The starting design was a 91-residue minibinder that laid its third helix across a largely helical face of a putative nucleic acid-binding protein from Treponema, with its second helix alongside. Every structure and binding outcome described here was computed rather than measured.

Target sequence: MRPVYLLDTNVISEFSKPVPNSAIIKRIRENEELCAICSTVWEESNYGLGLMPDGRRKKSVQKTLDDIRDSFEIIPYDNFAARICGEIRAKCRAEGKPAPSYDSQIAATAIANGMVLVTHNTEDFAAVAENSVLRMEDWWE

Starting binder sequence: NKKIKVEDIKEELKEMAEEYIYENSEGDSEEEIEEDIAELVEEGDRLVAAFMEYNNSTDGTLSEEPAEDIVIIFEMIMWMNLQRKRRRRQQ

Co-folded model of the target and the binder:
């Protein structure tokens, strides 16, 4: 089964909360075979874990990330996504609305793989969306 | 406005875990099955405790909505634990 939904960091962070948003969890569960995360988001999540002081909370977050890795495909940021990312960033800059590299990598990964980006922060991707075929959904609605 | 005893919620989660593990335990020993159930029961207990704290429950009960949310989240927990088990077996 090919993934359809690329989950942004704010979506997967629900798994590390003691009390996750049940509506988000339900929607991920209903689409569990179709959800994936990208290596850019995976990097950010592991960076966040690395900043945490040693202790029970860090161990809990580590277990959550291990569960996510074992449950969802991690889509690489490859040469095709990188070319798309560079083209989007150049176009955004040329129109006076430069896009951050991090957000552009996530969007380009979704585009390169024909996926829908799932994020609560659709405004963060507005410049990218104006300059690409990026499709987005906000599962908080 | 119905209140549900958290001990009843915990028992429901345990029954869910037992049913889920037995339905997905093809070829497992009884020891492996009991360890998997115990792990899920512990995770369920932690989830209920987190909801009690979040909802400021002091009487050992939760309203119907948080209780339903617990079940939804626990189903996802069970699914993720099964994926981890299947991945490790294929290594």
């Amino acid at each position: 089964m090919r993934p359809v939904y690329l989950l942004d960091t704010n979506v997967i962070s629900e798994f590390s909360k003691p009390v996750p948003n049940s509506a988000i969890i339900k929607r991920i569960r209903e689409n569990e075979e179709l959800c994936a995360i990208c290596s850019t988001v995976w990097e950010e999540s592991n960076y966040g874990l690395g900043l945490m002081p040693d202790g029970r909370r860090k161990k809990s977050v580590q277990k959550t990330l291990d569960d996510i890795r074992d449950s969802f495909e991690i889509i690489p940021y490859d040469n095709f996504a990188a070319r798309i990312c560079g083209e989007i960033r150049a176009k955004c800059r040329a129109e006076g609305k430069p896009a951050p590299s991090y957000d552009s990598q996530i969007a380009a990964t979704a585009i390169a793989n024909g996926m829908v980006l799932v994020t609560h922060n659709t405004e963060d991707f507005a410049a990218v969306a104006e300059n690409s075929v990026l499709r987005m959904e906000d599962w908080w609605e | 406005n119905k209140k549900i005893k958290v001990e009843d919620i915990k028992e429901e989660l345990k029954e869910m875990a037992e049913e889920y593990i037995y339905e997905n335990s093809e070829g497992d020993s009884e020891e492996e099955i009991e360890e998997d159930i115990a792990e899920l029961v512990e995770e369920g207990d932690r989830l209920v405790a987190a909801f009690m704290e979040y909802n400021n429950s002091t009487d050992g009960t939760l309203s119907e909505e948080p209780a339903e949310d617990i079940v939804i989240i626990f189903e996802m927990i069970m699914w993720m634990n099964l994926q981890r088990k299947r991945r490790r077996r294929q290594q």

On binder helix 3, Ile72, Ile73, Met76, Trp79 and Met80 covered a target surface that included Phe15, Ile25, Ile28, Ile68 and Phe72. Around them, binder Glu75, Arg84 and Arg87 formed salt bridges with target Arg29, Asp67 and Asp70, respectively. On binder helix 2, Ala50, Phe51 and Tyr54 rested against the target loop at Pro18 and Val19, while Glu43 paired with target Lys63.

Round 1 introduced Y54W/W79H/M80W, which was predicted to weaken binding greatly. The binder moved to a different pose. Its Trp54 met target Lys91 and Asn131 through Val133, its Trp80 lay against target Val4, Glu73, Ile75 and Met115, and its His79 found no stable partner. The original site may have accommodated the new rings poorly, but no single substitution could be blamed.

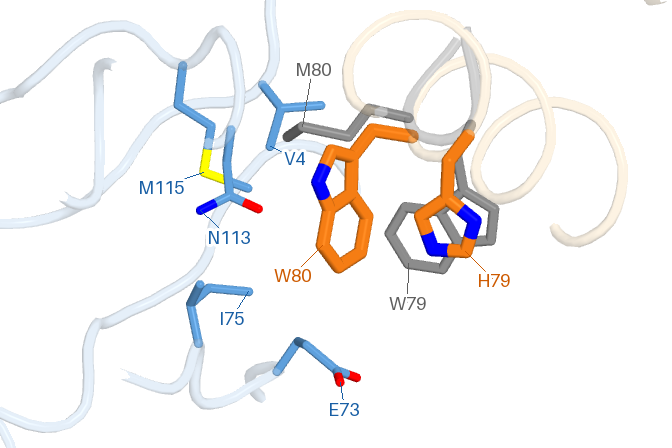
M80W and W79H near target Val4, Glu73, Ile75 and Met115, with the old binder laid onto the new pose (old side chains gray, new ones orange, target residues blue). These views use one predicted model apiece and draw its polar contacts as dashes; the description keeps to bonds found in a majority of the models.

In round 2, W79Q alone gave a far poorer predicted binder. Binder Trp79 had packed against target Glu32, Ser71 and Phe72 and hydrogen-bonded to that glutamate, whereas the variant could not be placed reliably. Glutamine can also donate a hydrogen bond, so the broad indole surface was probably what it failed to replace.

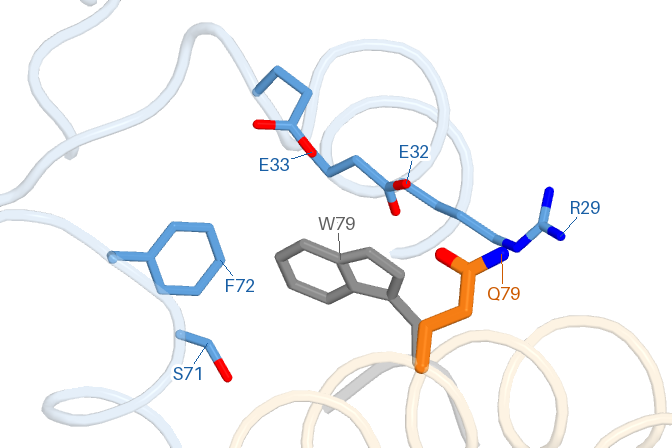
W79Q laid onto the parent's pose, near target Arg29, Glu32, Ser71 and Phe72.

F51V/M80N/R87S, in round 3, was expected to reduce affinity sharply. No dependable binding mode emerged. The substitutions shrank the side chain on target Val19, put a polar amide where methionine had met target Phe15 and Ile68, and removed the charge paired with target Asp70. Any of these could have contributed.

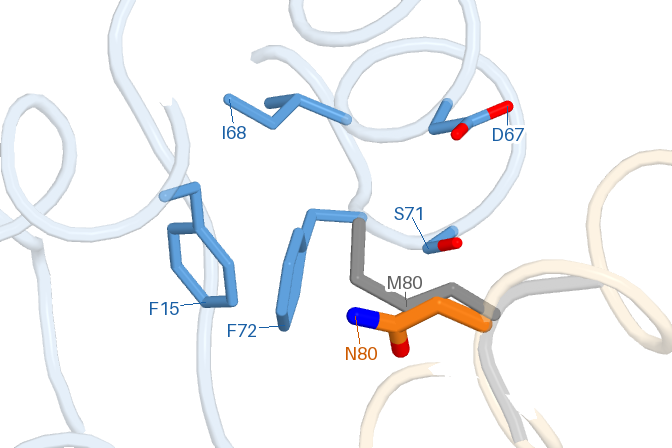
M80N laid onto the parent's pose, among target Phe15, Asp67, Ile68 and Ser71.

Round 4 tested R87K, which was predicted to strengthen binding and entered the parent sequence. Near the end of binder helix 3, lysine kept the positive charge and the packing against target Asp70, although arginine's salt bridge was absent from this model. The contacts did not explain the gain.

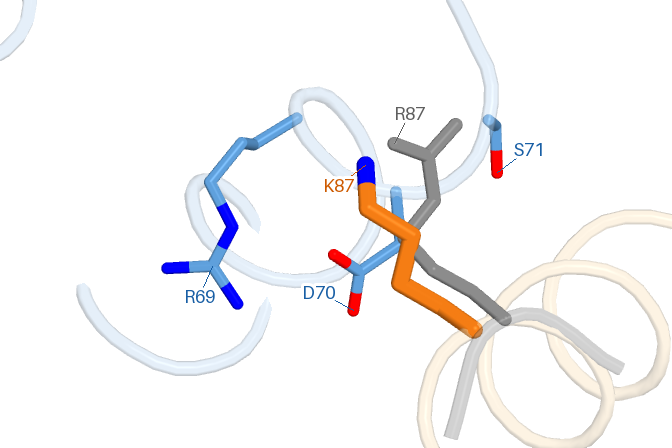
R87K beside target Arg69, Asp70 and Ser71.

With R84P in round 5, the design was predicted to bind much more weakly. Binder Arg84 had formed a salt bridge with target Asp67, despite the nearby positive charge of target Lys63. Proline merely lay against target Asp70. It also lacks a backbone amide hydrogen, so it may have distorted helix 3 as well as removing the charge pair.

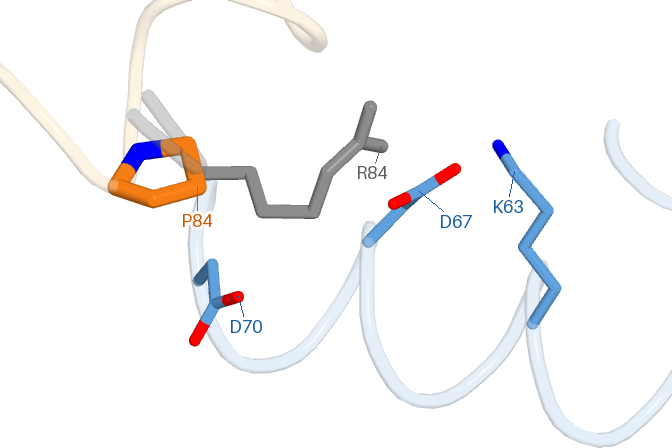
R84P with target Lys63, Asp67 and Asp70.

Round 6, E18K, left predicted binding about the same. Position 18 sat on binder helix 1 and made no lasting target contact with either charge, which probably explained the indifference. The substitution was not kept.

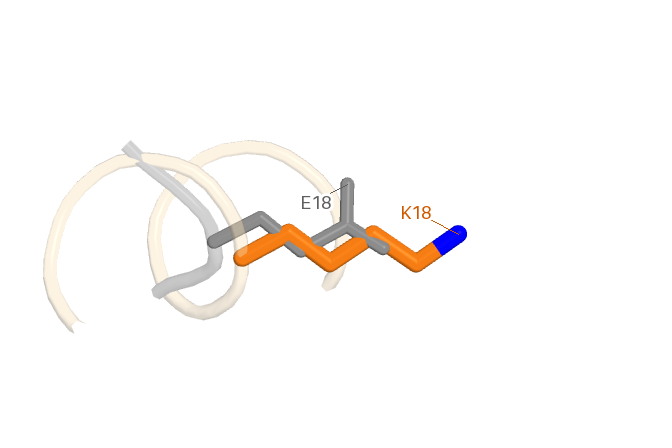
E18K, with no target residue close enough to draw.

P66S in round 7 made no appreciable difference to expected affinity and was set aside. Neither proline nor serine engaged the target steadily from this position early in binder helix 3.

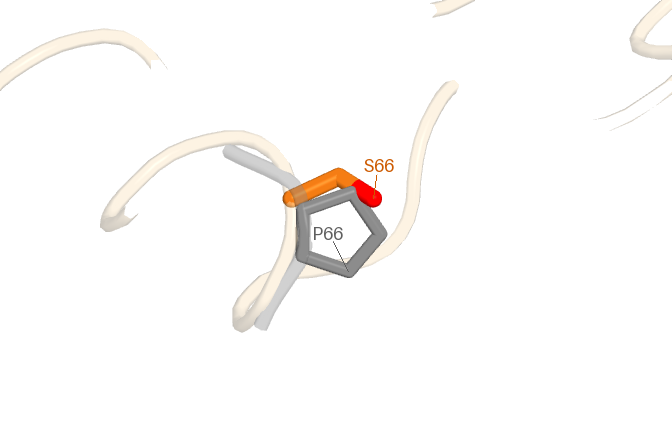
P66S, with no target residue within drawing range.

Round 8 combined A50L/M76Y/M80I and produced a much poorer predicted binder, with no trustworthy placement on the target. Binder Ala50 had touched target Pro18, and binder Met76 had nestled among target Phe15, Ile25, Ile28 and Arg29. Larger residues may have crowded these sites, and branched isoleucine may have fitted less well than flexible Met80, but the effects were not separated.

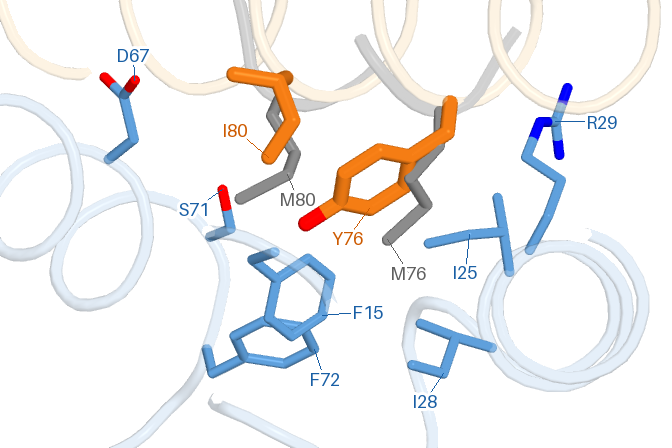
M76Y and M80I with target Phe15, Ile25, Ile28, Asp67 and Ser71.

In round 9, K5L/E75D/N81R was expected to enhance affinity, and all three substitutions joined R87K in the parent sequence. Binder Glu75 had only grazed target Arg29 in the preceding parent, whereas the shorter Asp75 formed a salt bridge with it. Binder Trp79 also gained packing against that arginine, and binder Arg84 against target Asp70. Leu5, on the binder's first strand, made no persistent target contact, and binder Arg81 sat near the like-charged target Lys63. The Asp75 pairing was a plausible source of the gain, though it was never tested alone.

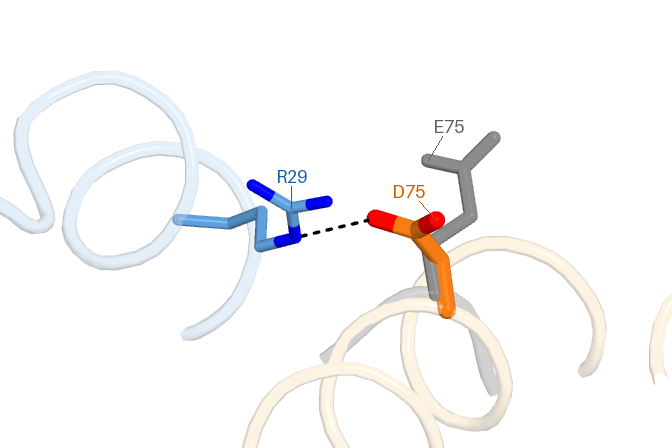
E75D beside target Arg29.

A67V, in round 10, was predicted to bind about as tightly as the parent sequence, which was retained. Neither alanine nor the bulkier valine held a target contact from this spot on binder helix 3.

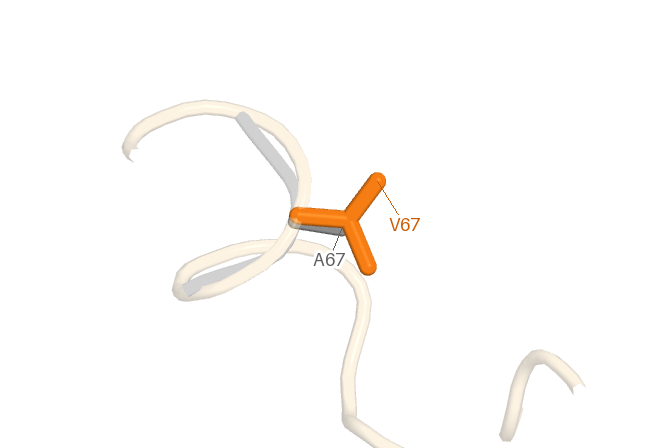
A67V, with no target residue near enough to show.

Round 11 brought E53K/E65K/R84K, with essentially unchanged predicted affinity. Binder Lys53 stayed clear of the target, and binder Lys65 just brushed target Ser22. Binder Lys84 kept the salt bridge to target Asp67 and the packing against target Asp70, but lost the bridge to the latter. Binder Ile73 slipped off target Ser22, while binder Arg46 no longer lay near the like-charged target Lys63. These shifts may have been minor or offsetting, and the set was not carried forward.

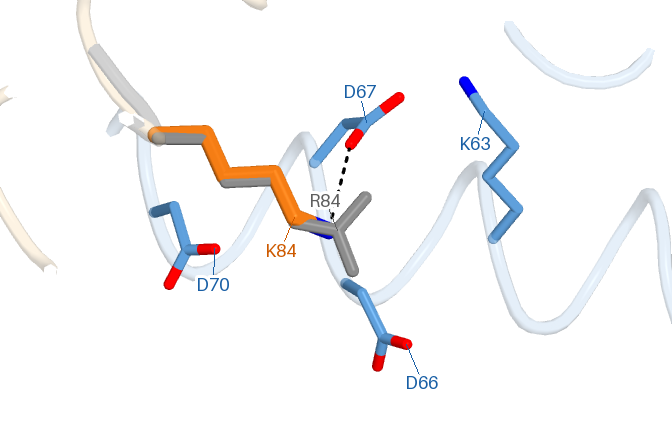
R84K with target Lys63, Asp66, Asp67 and Asp70.

E43D/D75E/M76F, in round 12, was predicted to weaken binding substantially. Binder Asp43 preserved the salt bridge to target Lys63, which binder Glu39 also joined, but the restored Glu75 scarcely met target Arg29. Binder Phe76 kept methionine's partners and added target Phe72. Meanwhile, binder Met80 lost target Phe15 and Ile68, and binder Ile72 lost target Ser22. The rigid ring may have propped its neighbours away from the surface, although the lost salt bridge at position 75 could also have mattered.

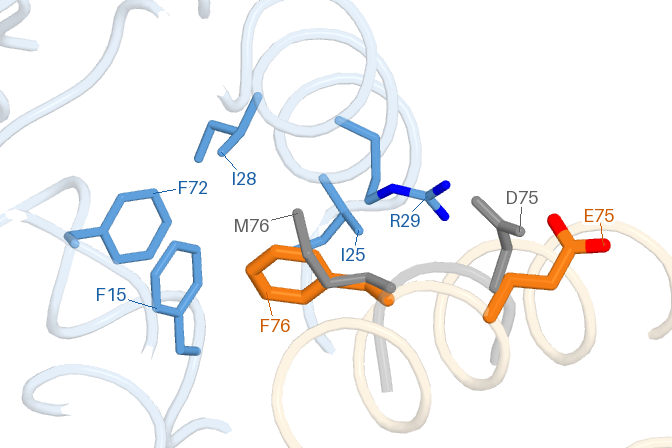
M76F and D75E with target Phe15, Ile25, Ile28, Arg29 and Phe72.

Round 13 tried R84K by itself, and expected affinity stayed about level. Lysine again bridged to target Asp67 but only packed against target Asp70. Target Lys63 lost both its salt bridge with binder Glu43 and its proximity to binder Arg46. Either positive side chain appeared adequate at position 84, and the parent sequence kept arginine.

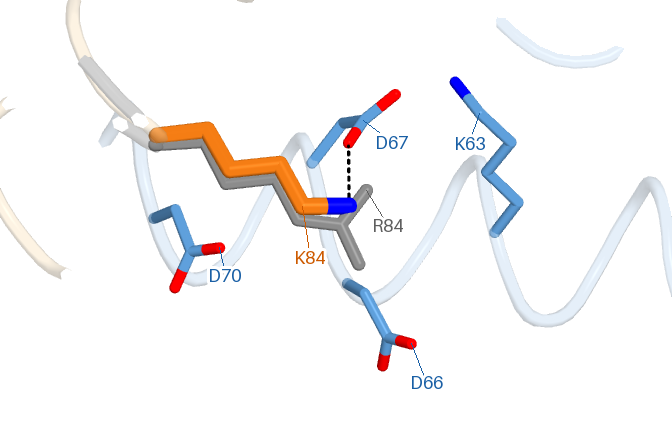
R84K near target Lys63, Asp67 and Asp70.

In round 14, K3R/E65K/R86K gave neither a better nor a poorer predicted binder and was not adopted. Binder positions 3 and 86 kept their charge and remained off the interface, while Lys65 made only glancing contact with target Ser22. Binder Arg84 came near the like-charged target Arg69 without an evident net cost.

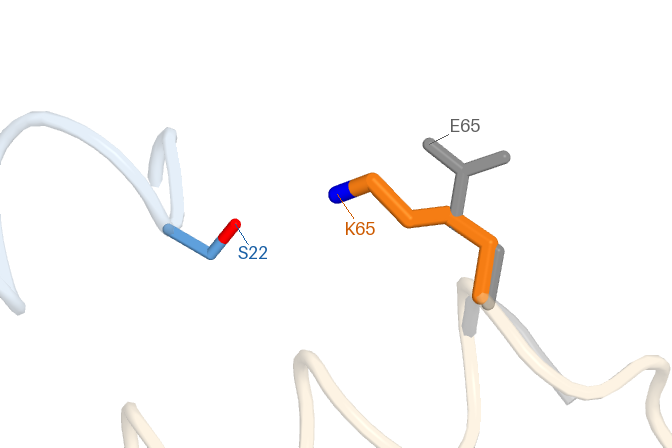
E65K beside target Ser22.

Round 15 applied P66S to the current parent sequence, with little effect on predicted binding, and it was not retained. Serine again had no regular target partner. The hydrogen bond from binder Trp79 to target Glu32 disappeared, supporting the inference that tryptophan's packing mattered more than that bond.

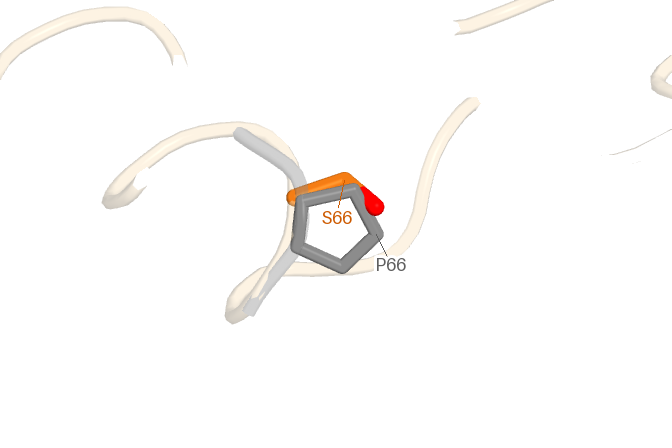
P66S, with no target residue close enough to appear.

R46T/W79K/M80N, in round 16, was predicted to bind far more weakly. The variant had no reliable pose. Threonine removed a positive charge near target Lys63, but any relief was probably outweighed by placing charged and polar groups where binder Trp79 and Met80 had covered target Phe72, Phe15 and Ile68.

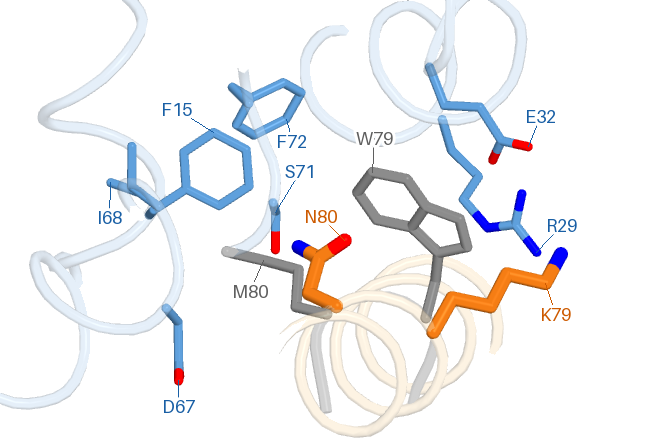
M80N and W79K laid onto the parent's pose, near target Phe15, Glu32, Ile68 and Phe72.

The best design overall came from round 9 and carried K5L/E75D/N81R/R87K. It had a confidently modelled interface and was predicted to bind much more tightly than the starting design. In this complex, binder Lys87 did form a salt bridge with target Asp70, while lying near the like-charged target Arg69.

Final binder sequence: NKKILVEDIKEELKEMAEEYIYENSEGDSEEEIEEDIAELVEEGDRLVAAFMEYNNSTDGTLSEEPAEDIVIIFDMIMWMRLQRKRKRRQQ

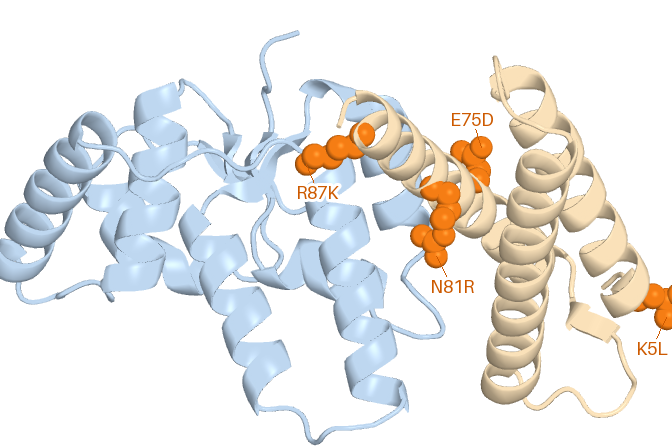
The whole final complex, with the target pale blue, the binder pale orange and the K5L/E75D/N81R/R87K side chains as orange spheres.

Against this target, the predictions favored an unbroken helix with a hydrophobic centre: flexible methionines at binder positions 76 and 80 and tryptophan at 79, flanked by Ile72 and Ile73. The case for tryptophan was the most direct, since the methionines were only replaced alongside other residues. Binder Ala50, Phe51 and Tyr54 supplied packing against the target loop. Around that centre, the favored design had aspartate at 75 facing target Arg29, a positive residue at 84 facing target Asp67, and lysine at 87 facing target Asp70. Substitutions confined to positions off the interface or at its fringe made little difference. The predictions argued against proline at binder position 84, smaller polar residues at 79, and combinations that put aromatic rings at 76 or polar, branched or bulky side chains at 80.